Student: The target is an anti-sigma factor antagonist from an Anaerolineaceae bacterium, and the binder is an antibody Fv, a VH paired with a VL.
Target sequence: MEIRTEIMKRTVLVTVSGEVNSATAPELDQLLREQIAAGHKNLVVNLQDVSFMSSAGLQALIGAQMKVRRMVPPGNVVLSEVPPRLKETFELVGFHHVFTLYDSNLEAVGSF
Starting VH and VL: VH: EVQLVESGGGLVQPGGSLRLSCAASGFTYNVGGMHWVRQAPGKGLEWVASIILSILHTSYADSVKGRFTISADTSKNTAYLQMNSLRAEDTAVYYCARVVIGDSGPIPLLYWGQGTLVTVSS VL: DIQMTQSPSSLSASVGDRVTITCRASQSISDLLAWYQQKPGKAPKLLIYSADILLSGVPSRFSGSRSGTDFTLTISSLQPEDFATYYCQQAKRQIATFGQGTKVEIK

Predicted starting complex, target first:
Amino acid sequence: MEIRTEIMKRTVLVTVSGEVNSATAPELDQLLREQIAAGHKNLVVNLQDVSFMSSAGLQALIGAQMKVRRMVPPGNVVLSEVPPRLKETFELVGFHHVFTLYDSNLEAVGSF
Amino acid sequence: EVQLVESGGGLVQPGGSLRLSCAASGFTYNVGGMHWVRQAPGKGLEWVASIILSILHTSYADSVKGRFTISADTSKNTAYLQMNSLRAEDTAVYYCARVVIGDSGPIPLLYWGQGTLVTVSS
Amino acid sequence: DIQMTQSPSSLSASVGDRVTITCRASQSISDLLAWYQQKPGKAPKLLIYSADILLSGVPSRFSGSRSGTDFTLTISSLQPEDFATYYCQQAKRQIATFGQGTKVEIK
């Protein structure tokens, strides 16, 4: 699993690649926590190259969303370029009720 | 290590109410859904209701909408099924079951409890 | 709504027989199909998920396959412990829809 961050005006684009499993999800969770602790509350998480995400990875995303929604003024975590296979998992666990999914980074960043 | 234990079954008259509980242990994360599945004597499996634990979003089979309410207390790792206006056709063994999102993808209804019997009879 | 049509409703077989059970989805569910085994008085047990993935600890005589919306559970050589009722289940959405079940009985 690889993670890349890009800081834009008032958003952070977090690009995740590879498998997000029980061994690698703590790295994603820590990175998201660090971005939020640094004051970033408008996050785009790009999942285009994520082959798979376990419960630990899903929990890291939910945790980040709950943290930013408690900030003043509230932030938001949005997801971009979610692969079809991962969308199937997301529908099963109800992520379409928690996150807005965008087809491109441009649209996701533009939502802020 | 992982366990689901149902409770609250029993004999109840038509029109009565009963509350089932499903206590979960051994789970690290509250991602995924908790489901109630019932089986009438000599019949097949019928999905009843589910709750997405992370957001408390509920879904119901048409046969129970308006009569049954699923809920959860994630601090106690427990889901509930409140059953009102009970009918003879609600007589069944009620199982709770849980979806797990494993390292290789979602695993549907991987864990099941032993079931609790609900008998609706005069 | 997704309907699951399972066939046959019952079958009789002898130890060593090859047994095939089919399940048809009323619309596409991708490969999001699970197979369960249930013995009398017991909760169902998951055998196969994602159409063809054996759960760890399930004997290799069990296999699953998919052709479009048609799904098949195969037991290559039936054993005495395999006499049970089998259910398919669509796992595409929060709603878990089961087939009617197939009872496998001793001949």
């Amino acid at each position: 699993m690889e993670i890349r961050t890009e800081i834009m005006k008032r958003t952070v684009l977090v690009t995740v690649s590879g498998e997000v499993n029980s061994a690698t999800a703590p790295e994603l969770d820590q990175l998201l926590r660090e971005q939020i602790a640094a004051g970033h509350k408008n996050l785009v998480v790009n999942l285009q190259d994520v082959s798979f995400m376990s419960s630990a990875g899903l929990q890291a995303l939910i945790g980040a969303q709950m943290k930013v929604r408690r900030m003043v003024p509230p932030g938001n975590v949005v997801l971009s370029e979610v692969p079809p296979r991962l969308k199937e998992t997301f529908e099963l666990v109800g992520f379409h009720h928690v996150f807005t999914l965008y087809d491109s980074n441009l649209e996701a960043v533009g939502s802020f | 290590e992982v366990q689901l234990v149902e409770s609250g079954g029993g004999l109840v008259q038509p029109g009565g109410s009963l509350r089932l509980s499903c206590a979960a242990s051994g789970f690290t994360y509250n991602v995924g859904g908790m489901h109630w599945v019932r089986q009438a004597p000599g019949k097949g499996l019928e999905w009843v209701a589910s709750i997405i634990l992370s957001i408390l979003h509920t879904s119901y089979a048409d046969s129970v909408k308006g009569r049954f309410t699923i809920s959860a207390d994630t601090s106690k790792n427990t889901a509930y099924l409140q059953m009102n206006s009970l009918r003879a056709e609600d007589t069944a063994v009620y199982y709770c079951a849980r979806v797990v999102i494993g390292d290789s993808g979602p695993i549907p209804l991987l864990y099941w409890g032993q079931g609790t019997l609900v008998t609706v009879s005069s | 709504d997704i309907q699951m049509t399972q066939s046959p409703s019952s079958l009789s077989a002898s130890v060593g027989d090859r047994v095939t059970i089919t399940c048809r989805a009323s619309q596409s569910i991708s490969d999001l199909l699970a197979w369960y085994q249930q013995k009398p008085g017991k909760a169902p047990k998951l055998l196969i998920y994602s159409a063809d993935i054996l759960l760890s600890g399930v004997p290799s005589r069990f296999s699953g396959s998919r052709s479009g919306t048609d799904f098949t559970l195969t037991i290559s050589s039936l054993q005495p412990e395999d006499f049970a009722t089998y259910y398919c289940q669509q796992a595409k959405r929060q709603i878990a829809t089961f087939g009617q079940g197939t009872k496998v009985e001793i001949k």
Where does the binder sit?

Tutor: Mostly on helices. VH covers target S55, L58 and Q59, then T89, L92 and V93, and reaches G94, H97 and V98. Its CDR-H3 also meets the loops holding N21, S22 and S54. VL stays near target R85 and E88. Residues are numbered sequentially along each chain. Everything here, structures and rankings alike, is computed; no binding has been measured.

Student: The first step joins two VH mutations, Y29W in CDR-H1 and P106Q in CDR-H3. What happens?

Tutor: It ranks far worse, so the starting design stays the best design so far. Y29 lies against target S55, A56 and Q59, and P106 against L92. With both changed, the model no longer places the binder reliably, so there are no new contacts to read. Perhaps the bulkier W29 or the polar Q106 fits poorly, but the pair can't be separated.

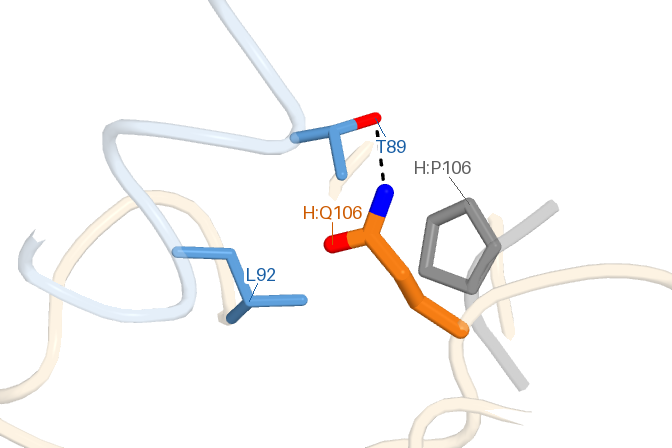
Close-up of VH P106Q near target T89 and L92, with the old side chain gray, the new one orange and the target's residues blue. Only one of the repeated predictions is pictured each time, with dashes for its possible hydrogen bonds; the discussion ignores those that don't recur across predictions.

Student: What about VH Y29D+S104R, again in CDR-H1 and CDR-H3?

Tutor: This one ranks better and becomes the best design so far. Y29's broad contact gives way to a hydrogen bond from D29 to target S55, and R104 now lies against F52, which S104 hardly reached. I101 loses its backbone hydrogen bonds to S55 and its contact with T89. A likely reason for the gain is that a small polar residue suits the serine, though R104 may matter as much.

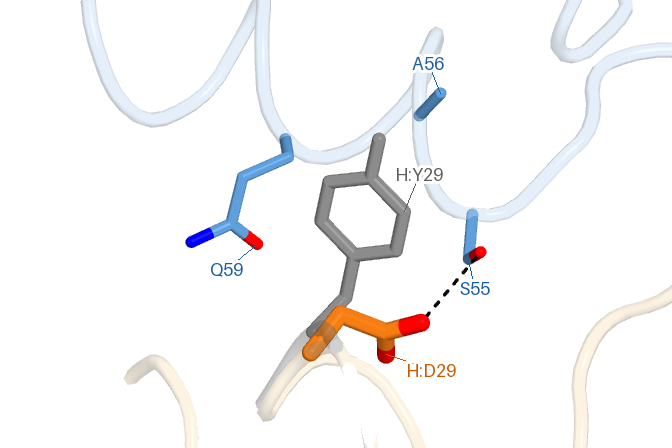
Close-up of VH Y29D with target S55, A56 and Q59.

Student: On that design, how does VH H57V+D103E+P106A do? That is one mutation in CDR-H2 and two in CDR-H3.

Tutor: It underperforms in silico, and the best design so far is kept. V57 still touches target H97 but loses H57's hydrogen bond to it. D103 contacts N21 and bonds to the backbone of S22; E103 does neither and only grazes F52. A106 keeps P106's contacts with T89 and L92. The extra length of E103 may carry it past its partners, but three mutations share the result.

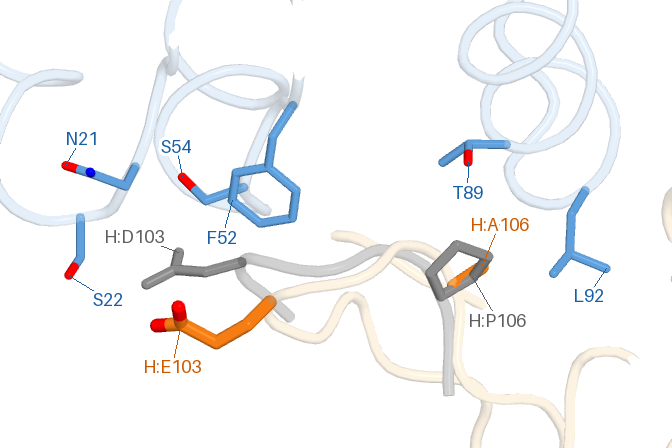
Close-up of VH P106A and D103E with target N21, S22, F52, S54, T89 and L92.

Student: Next is VH I101Y in CDR-H3 with VL L32R in CDR-L1. Does it help?

Tutor: No, it ranks far worse and is dropped. I101 is buried among target S54, S55, L58 and V93, while VL L32 rests on E88. The modelled pose becomes unreliable, so the loss can't be traced to particular contacts. Tyrosine may simply be too large where I101 sits, but R32 is a suspect too.

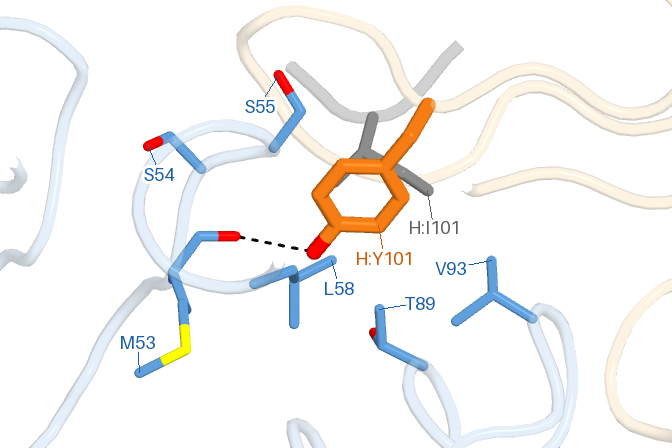
Close-up of VH I101Y with target M53, S54, S55, L58, T89 and V93.

Student: And VH L56G+H57Y+R104Y, two in CDR-H2 and one in CDR-H3?

Tutor: It ranks level with the best design so far, which therefore stays. Position 56 has no steady target contact before or after. Y57 gives up the hydrogen bond to target H97 but still lies against it, and Y104 covers F52 as R104 did. D29 loses its bond to S55. Aromatic Y57 and Y104 plausibly make up for the lost polar contacts.

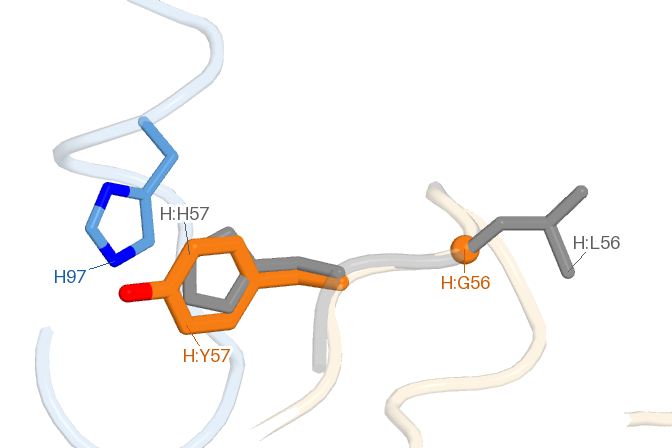
Close-up of VH H57Y and L56G with target H97.

Student: How does VH D103Y in CDR-H3 fare with VL K92Y in CDR-L3?

Tutor: It ranks far worse, and neither mutation is kept. D103 holds target N21 and the backbone of S22, whereas K92 only brushes E88, E91 and L92. The new pose can't be trusted, so no replacement contacts can be named. Y103 is bulkier and lacks the acid's charge, which may cost it the S22 bond, though K92Y could contribute.

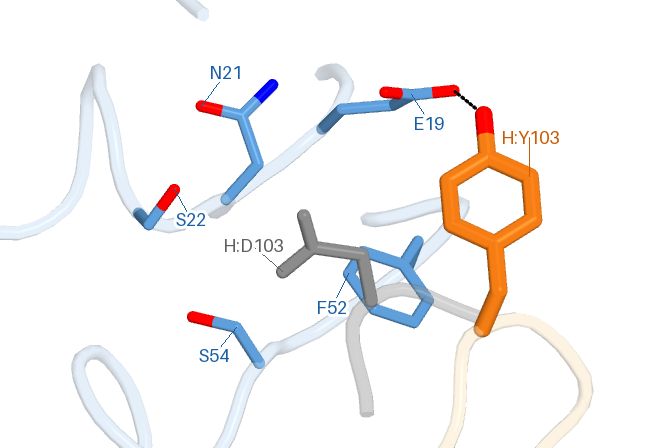
Close-up of VH D103Y with target E19, N21, S22, F52 and S54.

Student: What does VH L53P in CDR-H2 do alongside VL S50N in CDR-L2?

Tutor: The pair outperforms the previous best in silico and is carried forward. The contacts explain little of it. Position 53 has no steady contact either way, and N50 just brushes target R85. Elsewhere, VL R93 gains a salt bridge with E91, while VH D29 loses its bond to S55. That salt bridge may help, but nothing shows which mutation brings it.

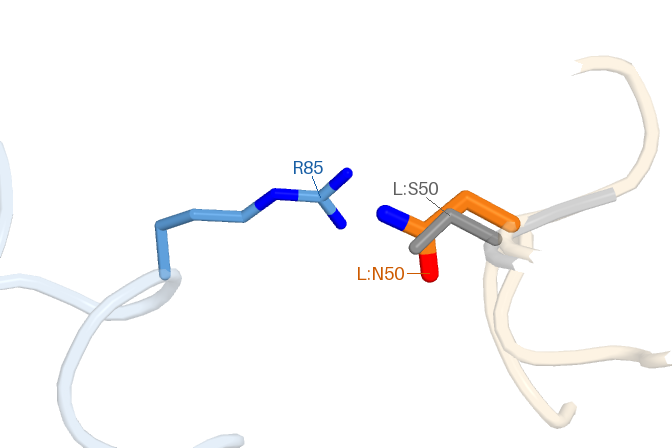
Close-up of VL S50N with target R85.

Student: Now VH I101V in CDR-H3 with VL L32F in CDR-L1 and Q94H in CDR-L3?

Tutor: It ranks far worse, so the best design so far holds. On paper VL gains: F32 touches target R85, E88 and T89, and H94 bonds to the backbone of E91 and meets L92 and H97. D29 regains its bond to S55 as well. Against that, V101 keeps S54, S55 and L58 but loses V93. Valine is smaller than isoleucine, which may leave a gap there, yet so large a drop isn't fully explained.

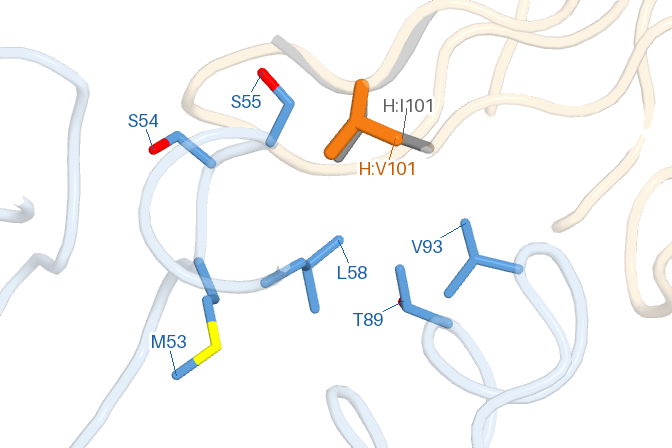
Close-up of VH I101V with target M53, S54, S55, L58, T89 and V93.

Student: Does VH G102P in CDR-H3 with VL L32M in CDR-L1 change the ranking?

Tutor: Yes, it ranks worse and isn't kept. M32 rests on target E88 just as L32 does. P102 loses G102's light touch on M53, keeping only S54. Two hydrogen bonds even appear, D29 to S55 and D103 to S54, so the contacts don't account for the result. Proline's stiffness may disturb the loop, but that is a guess.

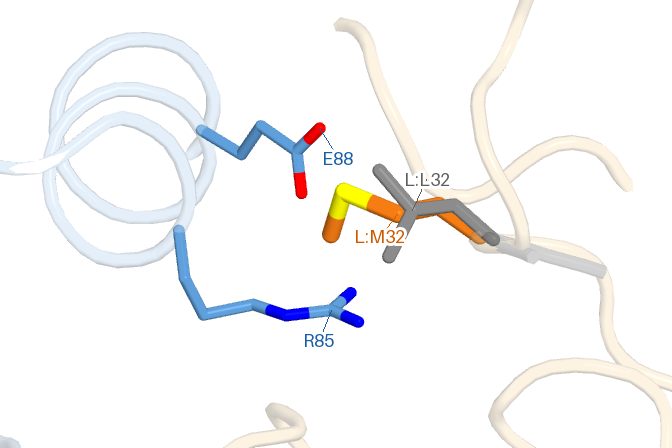
Close-up of VL L32M with target R85 and E88.

Student: What follows from VH P106D in CDR-H3 with VL R93P in CDR-L3?

Tutor: The double mutant ranks far worse and is set aside. P106 sits on target T89 and L92, and R93 forms the salt bridge with E91. The model finds no dependable placement for the mutant. Both changes look costly: D106 puts a charge beside greasy L92, and P93 cannot pair with E91. Their shares can't be told apart.

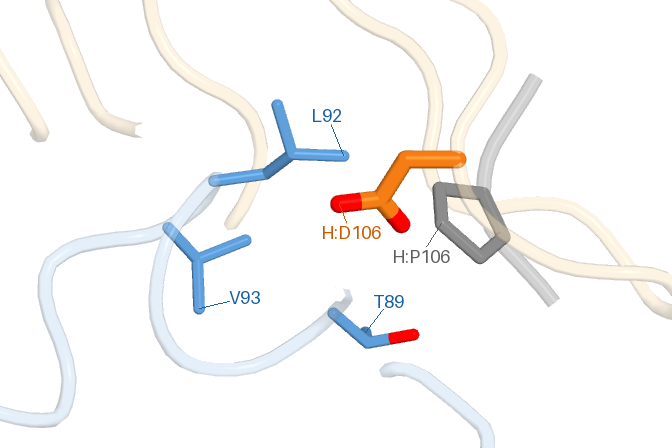
Close-up of VH P106D with target T89, L92 and V93.

Student: Consider VH D29Q in CDR-H1 with I52T+H57Y in CDR-H2.

Tutor: That triple ranks better and is the new best design so far. D29 has only slight contact with target S55 and Q59 by now; Q29 bonds to S55 and rests on it. T52 stays against V93 and adds a hydrogen bond to its backbone. Y57 trades H57's bond to H97 for contact with V93, G94 and H97, and R104 regains F52. Together these suggest a good mix of polar and aromatic contact, with no single mutation earning the credit.

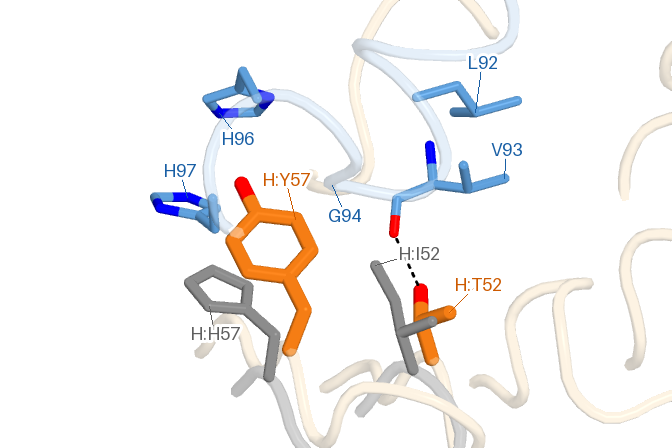
Close-up of VH H57Y and I52T with target L92, V93, G94, H96 and H97.

Student: From there, what about VH D103S in CDR-H3 and VL N50E in CDR-L2?

Tutor: It ranks far worse, leaving the best design so far in place. S103 loses target N21 and the S22 backbone bond, just skimming F52. Nearby, I101 lets go of S54 and V93, and R104 of F52; I55 gains F95. E50 brushes R85 much as N50 did. Serine is shorter than aspartate and uncharged, which probably explains the lost S22 bond, though N50E isn't cleared.

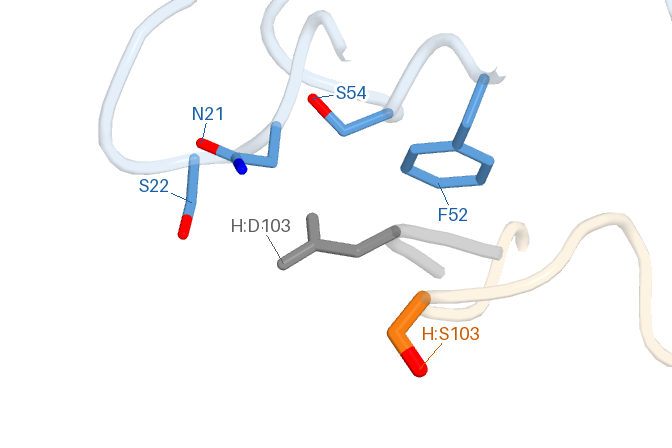
Close-up of VH D103S with target N21, S22, F52 and S54.

Student: And VH N30F+I101N, in CDR-H1 and CDR-H3, with VL N50S in CDR-L2?

Tutor: This ranks far worse, and all three are discarded. N30 makes slight contact with target Q59 and N50 with R85, while I101 is buried against S54, S55, L58 and V93. The mutant has no trustworthy pose. Polar N101 likely suits greasy L58 and V93 poorly, but its companions may add to the damage.

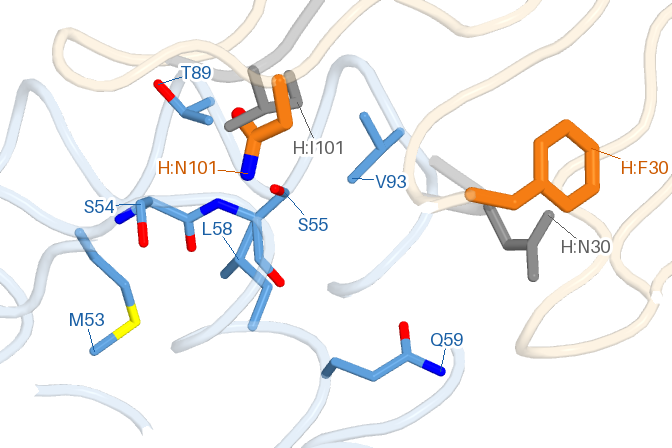
Close-up of VH I101N and N30F with target M53, S54, S55, L58, Q59, T89 and V93.

Student: How about VH G102Q in CDR-H3 with VL D31Y in CDR-L1?

Tutor: It underperforms in silico and isn't adopted. D31 has a salt bridge with target R85, despite sitting near the like-charged E88. Uncharged Y31 can't form that bridge; it bonds to E88 instead, while neighbouring S30 loses its own bond to E88. Q102 drops G102's light touches on M53 and S54, and I55 gains F95. Losing the salt bridge is a plausible cause, not an isolated one.

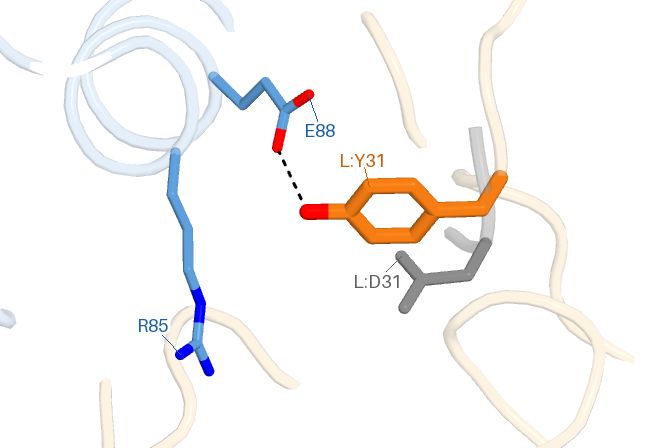
Close-up of VL D31Y with target R85 and E88.

Student: What do VH T52A+Y57W, in CDR-H2, and V99G, in CDR-H3, do?

Tutor: They rank far worse, so the best design so far is unchanged. T52 bonds to the backbone of target V93, Y57 covers V93, G94 and H97, and V99 just reaches L92. The modelled complex loses its reliable pose. Alanine can't make T52's side-chain bond, and tryptophan may be too big at 57, but the three aren't separated.

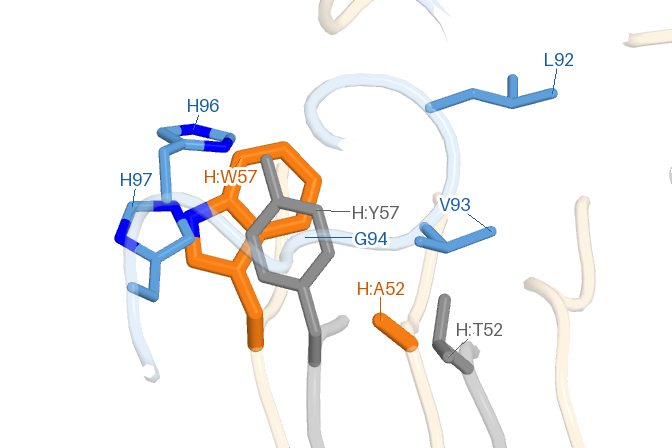
Close-up of VH Y57W and T52A with target L92, V93, G94, H96 and H97.

Student: So which design ends up on top?

Tutor: The one carrying VH Y29Q+I52T+L53P+H57Y+S104R and VL S50N. It ranks far better than the start, with a confidently predicted interface.
Final VH and VL: VH: EVQLVESGGGLVQPGGSLRLSCAASGFTQNVGGMHWVRQAPGKGLEWVASITPSILYTSYADSVKGRFTISADTSKNTAYLQMNSLRAEDTAVYYCARVVIGDRGPIPLLYWGQGTLVTVSS VL: DIQMTQSPSSLSASVGDRVTITCRASQSISDLLAWYQQKPGKAPKLLIYNADILLSGVPSRFSGSRSGTDFTLTISSLQPEDFATYYCQQAKRQIATFGQGTKVEIK

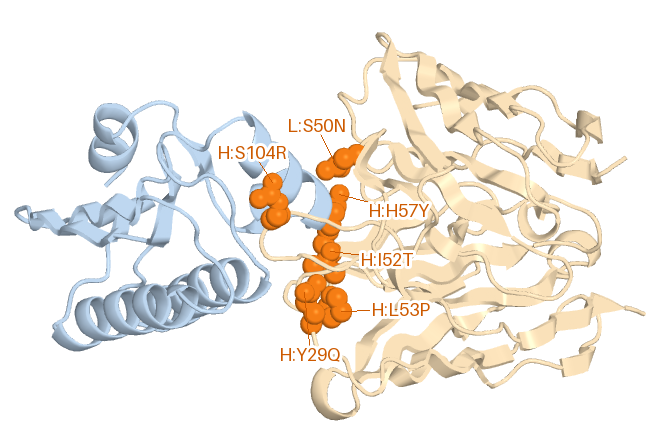
The whole final complex, with the target pale blue, the binder pale orange and the side chains that differ from the start as orange spheres.

Student: What does this target want from a binder?

Tutor: The predictions favor a greasy, isoleucine-sized side chain at VH 101, buried against S54, S55, L58 and V93; Y, V and N all come with far worse rankings. They favor aspartate at VH 103, facing N21 and S22, since E, Y and S all lose. P106 is best left beside T89 and L92: Q and D fall far, and A, which keeps the contacts, still sits in a losing set.

Around the edge, polar residues do well: D, then Q, at VH 29 near S55, and T at VH 52 on V93's backbone. At VH 57, Y does well over V93, G94 and H97, while V and W appear only in losing sets. R104 suits F52, though Y ranks level there in company. On VL, keep D31 for R85, L32 for E88 and R93 for E91.

Avoid bulk or polarity at 101, and changes to G102, where P and Q both lose. Nearly every lesson keeps a doubt, because no mutation is tested alone.